Biochemist: The target is a leucine-rich repeat domain-containing protein from an unclassified Streptomyces, possibly a single domain of it: MSRLPPTALLATVGNGLLFALDLDGLTAHRLSEVPAHPQVTVLTLSGERPMTIDALRGWEHPYDLDLRSPTAIPPMCAALRQSPQVTSLTVRAGVSEFLGAAVVPSVTTLRLNPFGELQDLGPLPRVFPSLRALRLTPHPRGAAIDPTPLEVLPGLTVDVTGFVEVSGGKGLEVGR

The starting minibinder is: SNYSDYEVFNYLIDVETDVEKQLPILKKKPPTEDTEKARKALIKMTETAIKIGKENSDAKEVKEVIATLEKLLAELKAL

Predicted structure:
Amino acid sequence: MSRLPPTALLATVGNGLLFALDLDGLTAHRLSEVPAHPQVTVLTLSGERPMTIDALRGWEHPYDLDLRSPTAIPPMCAALRQSPQVTSLTVRAGVSEFLGAAVVPSVTTLRLNPFGELQDLGPLPRVFPSLRALRLTPHPRGAAIDPTPLEVLPGLTVDVTGFVEVSGGKGLEVGR
Amino acid sequence: SNYSDYEVFNYLIDVETDVEKQLPILKKKPPTEDTEKARKALIKMTETAIKIGKENSDAKEVKEVIATLEKLLAELKAL
């Protein structure tokens, strides 16, 4: 079976470049078990194995967190609430996974890369009240996206990239 | 091709995301051995993604990402 080349880039520490963790090579199941590097400003966690995001306090400098492995959303949001330095978040999650998640007021940029088949966007304004930029990369079997629930977020730009139709959302700036 | 249009698209989006996040960092800092190694790795990764996209998909959405990647590649090479 053929695999696409890895997309995560090994970043050098010390200049604020991307720090990517290969989760398949780690014995850790929790981010708190991984030694933090204080100079990293962009943190990418890749691999196929789930990682619990529970100790961003040891990772006090990343403003951008990119989670490319399966991630439990409510624990992640609780951790992010304690880590206000994180303002940009990329996750592979459906919006329904944010039901019951803690409010994370520090995040202003969110990428759902990719997200699930059915997209009720209603949870996003509650969880991310400061959101100013949203990129959605829908699953190809997803229904048409209705961004109307997002109209409560002032100044929000929504970028929908991929194999999906957008309807509604007349009070929003929606791009492709 | 062994890949669906969706698989190719998402792979290219991940590469675009990597380059978009790192390019501003590379622009701000004086070149060092580490940053030049990272720049060259990003160039190679971007070139590989463009080739994969062109070889494995004719989808409009993939072509749009390829065009973005070609622009980003030029920026990386110009540093």

Structural biologist: Every structure and every effect on binding we discuss is computed, not measured.

Biochemist: What happens when the binder gets Y to P at position 3 and D to N at position 34?

Structural biologist: Y3, in a loop, hydrogen bonds to the target's S2 and rests against R3 and L4, while D34 in helix 2 touches target T12. Predicted binding is essentially unchanged, so the starting design remains the parent sequence. P3 keeps only L4, and N34 moves to target V13. The tyrosine's hydrogen bond seems dispensable.

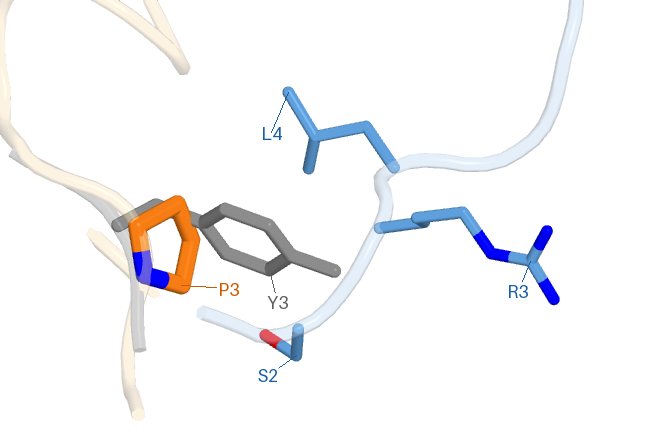
Y to P at position 3 near target S2, R3 and L4, with the old side chain gray, the new one orange and target residues blue. These views use one predicted model apiece and draw its polar contacts as dashes; the text follows the consensus of the predictions, so the two can differ.

Biochemist: And Y to H at position 3, with E to G at position 61?

Structural biologist: E61, in helix 3, lies against the target's G162 and F163. Again, binding is predicted to hold steady. H3 touches target L4, and the binder shifts, letting G61 form a backbone hydrogen bond with target P140. Helix 1 gains some contacts and loses others, which may cancel out.

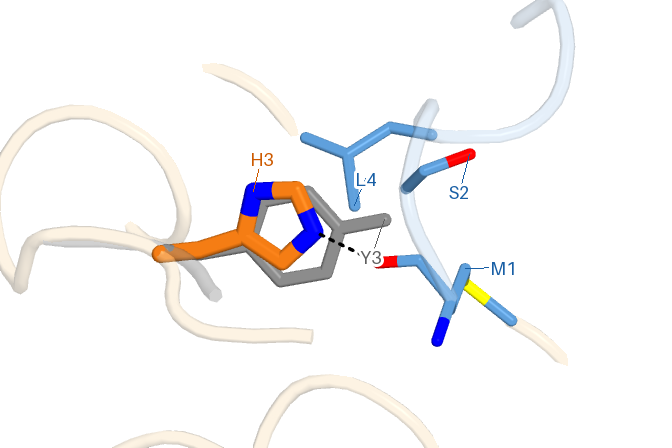
Y to H at position 3 near target M1, S2 and L4, with the old binder overlaid on the new pose.

Biochemist: What about L to F at position 42 and E to A at position 61?

Structural biologist: L42, in helix 2, has no lasting contact with the target, and E61 touches G162 and F163. The mutant is predicted to bind about as well as the parent sequence. F42 stays off the interface, while A61 meets target P140. The glutamate apparently contributes little.

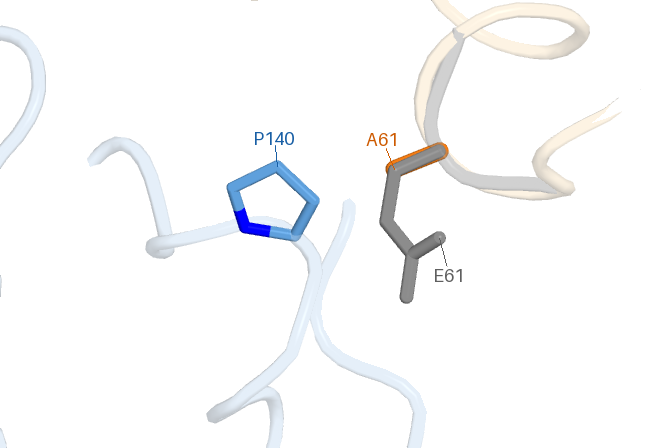
E to A at position 61 near target P140, with the old binder overlaid on the new pose.

Biochemist: Suppose helix 1 gets E to M at position 7 and N to G at position 10.

Structural biologist: E7 only grazes the target's L4, and N10 has no consistent partner. No real change in binding is predicted. M7 and G10 are just as peripheral, probably explaining the tolerance.

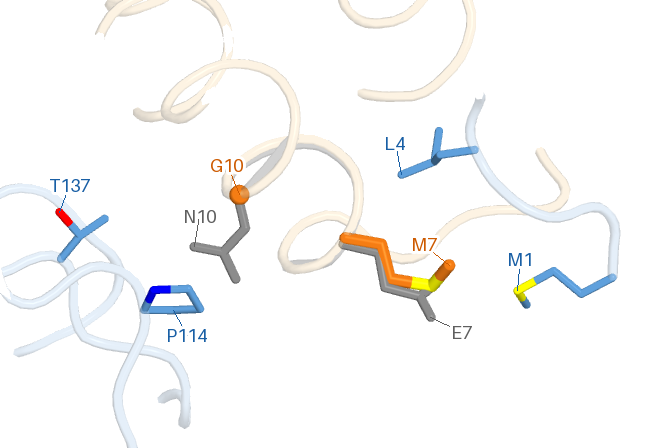
E to M at position 7 and N to G at position 10, with target M1, L4, P114 and T137.

Biochemist: How about L to G at position 42 and E to Q at position 61?

Structural biologist: L42 is off the interface, and E61 sits against target G162 and F163. Predicted binding stays level, so the parent sequence stands. G42 makes no steady contact and Q61 keeps both neighbours, suggesting they have no need for a negative charge.

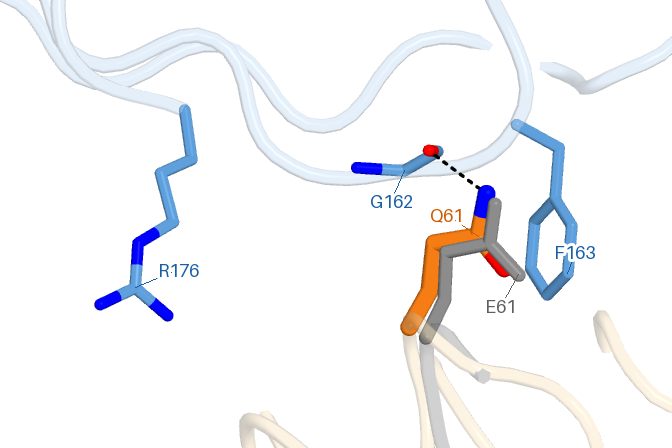
E to Q at position 61 near target G162, F163 and R176.

Biochemist: What comes of M to L at position 45 and E to Y at position 61?

Structural biologist: M45, in helix 2, touches the target's T7, and E61 borders G162 and F163. This pair is predicted to strengthen binding and becomes the parent sequence. L45 keeps T7, while Y61 contacts both P140 and F163. An aromatic ring plausibly suits those nonpolar rings, but neither mutation appears alone, so the credit is shared. Helix 1 also adjusts, with binder F9 reaching target P140 and I13 reaching T137.

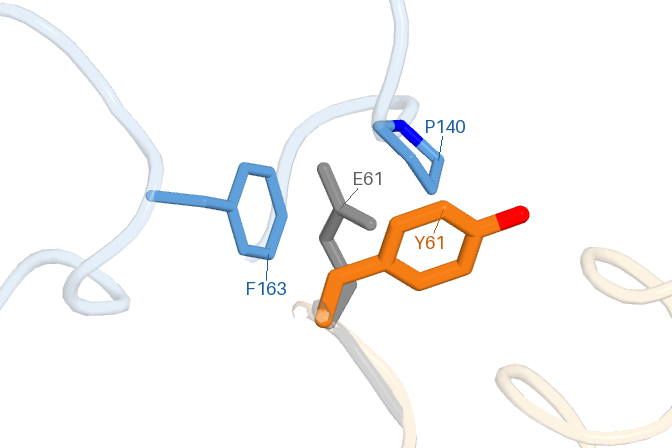
E to Y at position 61 near target P140 and F163, with the old binder overlaid on the new pose.

Biochemist: From there, what about Q to M at position 22 and A to I at position 38?

Structural biologist: Q22 in helix 1 lies against the target's L17 and L18, and A38 in helix 2 also meets L17. The mutations are predicted to weaken binding and are dropped. M22 only brushes those leucines, and I38 touches target T12 instead. Fit around L17 may matter more than added hydrophobicity.

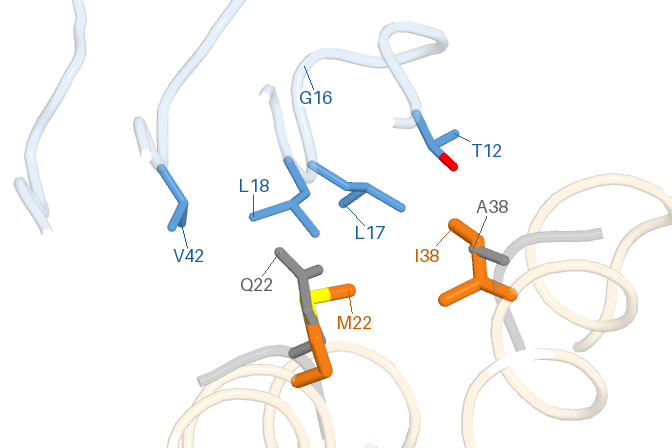
Q to M at position 22 and A to I at position 38, with target T12, G16, L17, L18 and V42.

Biochemist: And Y to W at position 3, with I to M at position 52?

Structural biologist: Y3 now touches target R3 and L4 and hydrogen bonds to R3's backbone. I52, in helix 2, covers target L4 and P5. The prediction is for similar binding, so nothing carries forward. W3 keeps only R3, M52 keeps only L4, and binder Y11 and L45 lose target T7. The contacts don't explain why this costs so little.

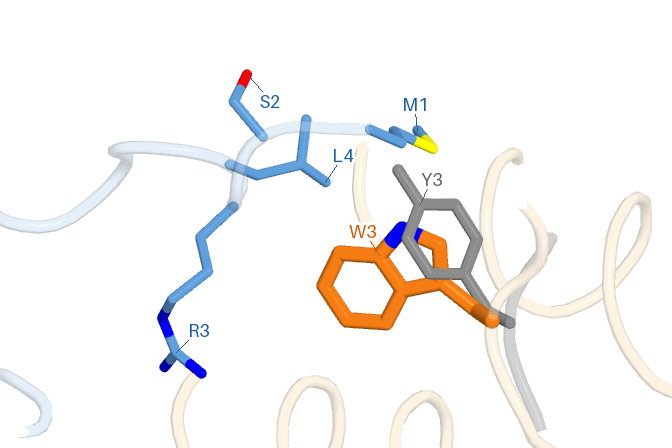
Y to W at position 3 near target M1, S2, R3 and L4.

Biochemist: What do E to Q at position 20 and L to Y at position 26 do?

Structural biologist: Both are in helix 1, where E20 forms a salt bridge with the target's R111 and L26 skims L17. Together they are predicted to weaken binding. Q20 offers R111 only a hydrogen bond, and Y26 has no stable partner. Losing the charge pair is a likely cause, though the tyrosine could contribute.

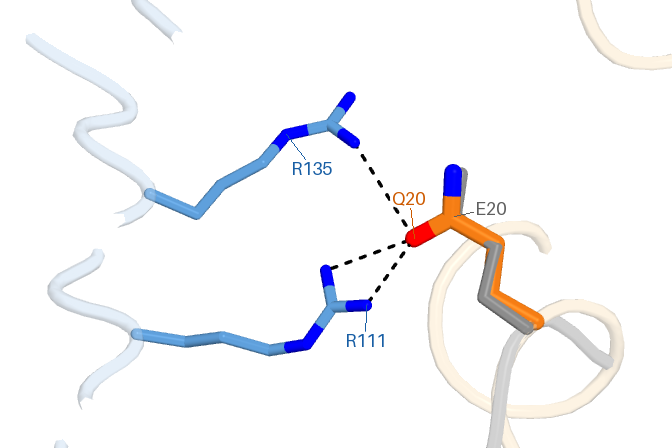
E to Q at position 20 near target R111 and R135.

Biochemist: How does I to Q at position 13 fare with Y to W at position 61?

Structural biologist: I13 rests on target T137, and Y61 on P140 and F163. This mutant is predicted to weaken binding greatly. Q13 still reaches T137, but W61 and binder F9 both lose target F163. A polar amide may suit that patch poorly, or the larger ring may disturb it, and the two effects can't be separated.

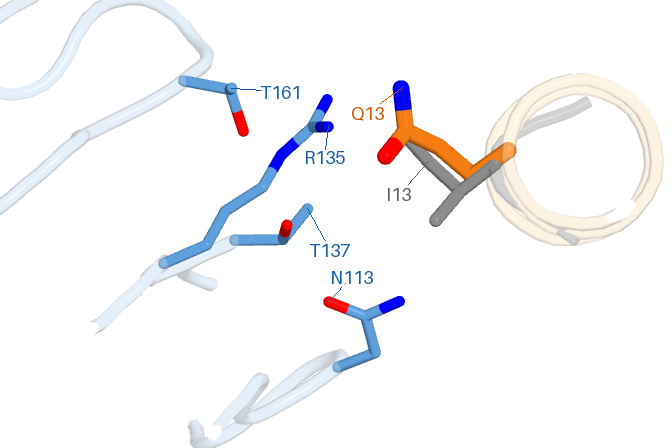
I to Q at position 13 near target N113, R135, T137 and T161.

Biochemist: What about Y to E at position 11 and T to S at position 17?

Structural biologist: Y11 spans the target's L4, P5 and T7, hydrogen bonding to P5's backbone. T17 touches target R111 and hydrogen bonds to N113. The changes are predicted to weaken binding. E11 turns toward target S2, R3 and L4, and S17 bonds to R111 instead of N113. Binder L45 and I52 also lose T7 and P5, respectively, so the tyrosine may help organize that nonpolar cluster.

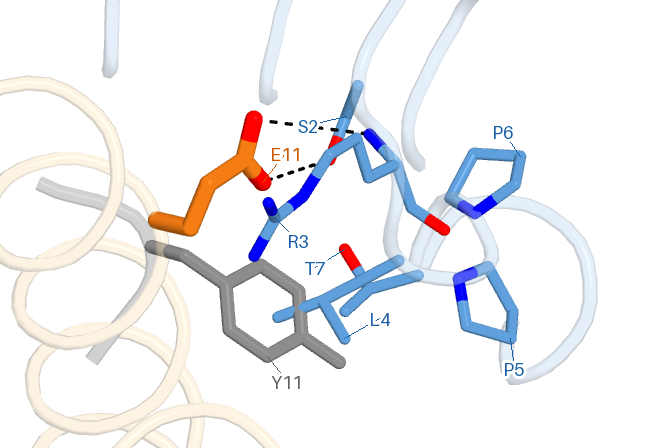
Y to E at position 11 beside target S2 through T7.

Biochemist: And D to S at position 14, with Q to A at position 22?

Structural biologist: D14 forms salt bridges with the target's R68 and R92, makes a backbone hydrogen bond to R68 and touches T7. Q22 lies against target L17 and L18. Here the mutations are predicted to weaken binding sharply, leaving the parent sequence in place. S14 hardly reaches T7 or R68, and A22 only grazes L18. The arginines probably miss their acidic partner, although both mutants replacing Q22 have fared worse.

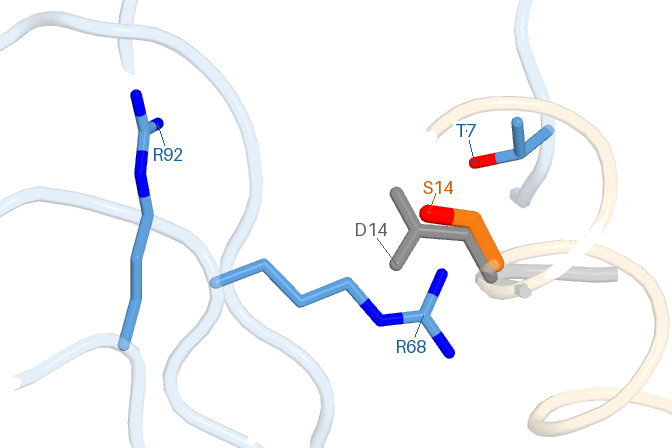
D to S at position 14 near target T7, R68 and R92.

Biochemist: What happens with N to T at position 10 and D to T at position 18?

Structural biologist: N10 now touches target P114. D18 contacts target L18 and forms a salt bridge with R68, but sits near the like-charged D66. The pair is predicted to strengthen binding and becomes the new parent sequence. T10 keeps P114, while T18 hydrogen bonds to target R68 and T7's backbone and nestles against A8. Relieving repulsion while keeping a polar link may outweigh the salt bridges that positions 18 and 14 lose with R68, though T10 could also help.

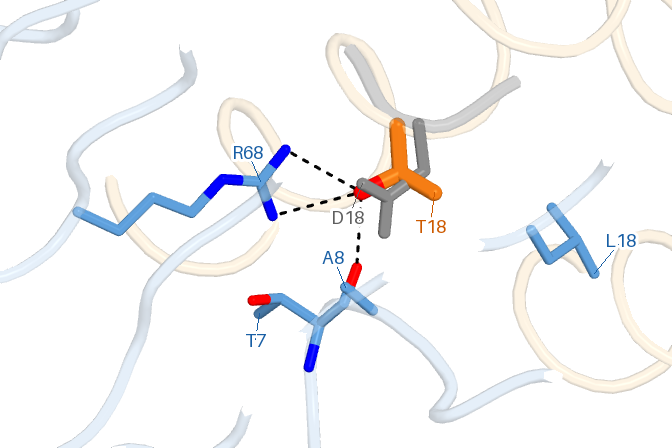
D to T at position 18 near target T7, A8, L18 and R68.

Biochemist: What about D to S at position 34 and L to P at position 45?

Structural biologist: D34 only skims target G14 and N15, while L45 rests on T7. This combination is predicted to weaken binding severely. S34 stays marginal, P45 loses T7, and binder T18 loses target T7 and A8. Proline lacks the backbone hydrogen a helix needs, so distortion of helix 2 is the likelier cause.

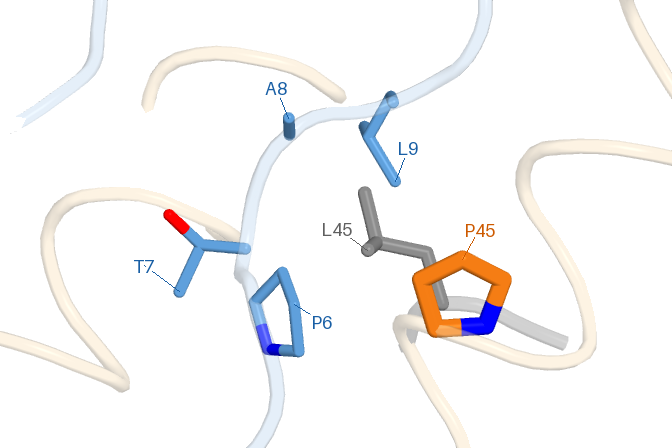
L to P at position 45 near target P6, T7, A8 and L9.

Biochemist: And D to Y at position 5, with E to V at position 16?

Structural biologist: In helix 1, D5 has no regular partner, and E16 forms a salt bridge with the target's R135. The mutant is predicted to weaken binding and is set aside. Y5 reaches target P140, but V16 scarcely touches R135, and binder T18 loses target A8. The new ring contact apparently cannot offset those losses.

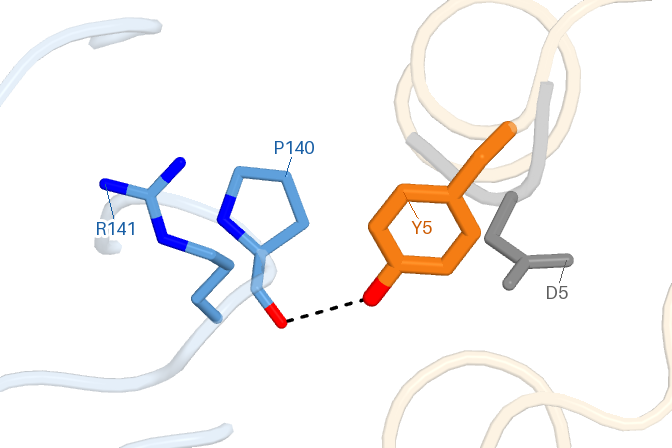
D to Y at position 5 near target P140 and R141.

Biochemist: Which design comes out best overall?

Structural biologist: The one carrying T10, T18, L45 and Y61, which has a confidently modelled interface and is predicted to bind far more strongly than the start: SNYSDYEVFTYLIDVETTVEKQLPILKKKPPTEDTEKARKALIKLTETAIKIGKENSDAKYVKEVIATLEKLLAELKAL

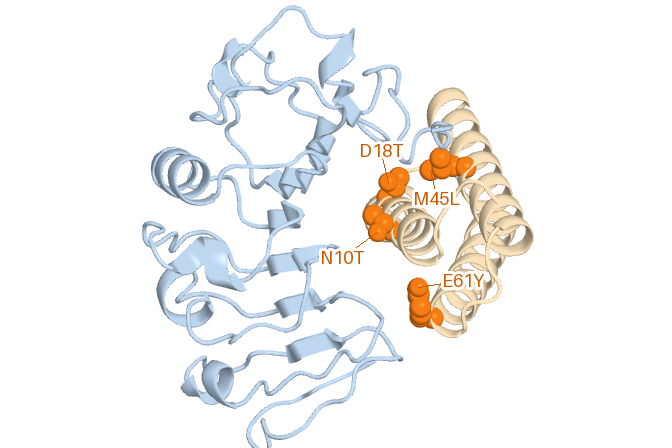
The final complex, with the target pale blue, the binder pale orange and side chains that differ from the start as orange spheres.

Biochemist: So what does this target want from a binder?

Structural biologist: The predictions favor a helix 1 that matches the target's charges, with D14 facing R92, E16 facing R135, E20 facing R111, and K21 facing D64 and D66. Near target D66, they favor a neutral hydrogen bonder such as T18, with T17 bonding to target R111 and N113.

Nonpolar and aromatic side chains cover the flanks. Binder Y11, L45 and I52 meet target L4, P5 and T7, while F9, I13 and Y61 share T137, P140 and F163. Q22 and a small A38 fit against target L17. Positions 3, 7 and 42 look tolerant.

Since mutations came in pairs, individual roles remain inferences. Still, the predictions argue against removing the acids at 14, 16 and 20, putting polar residues at 11 or 13, replacing Q22, enlarging Y61 to tryptophan, or placing proline in helix 2.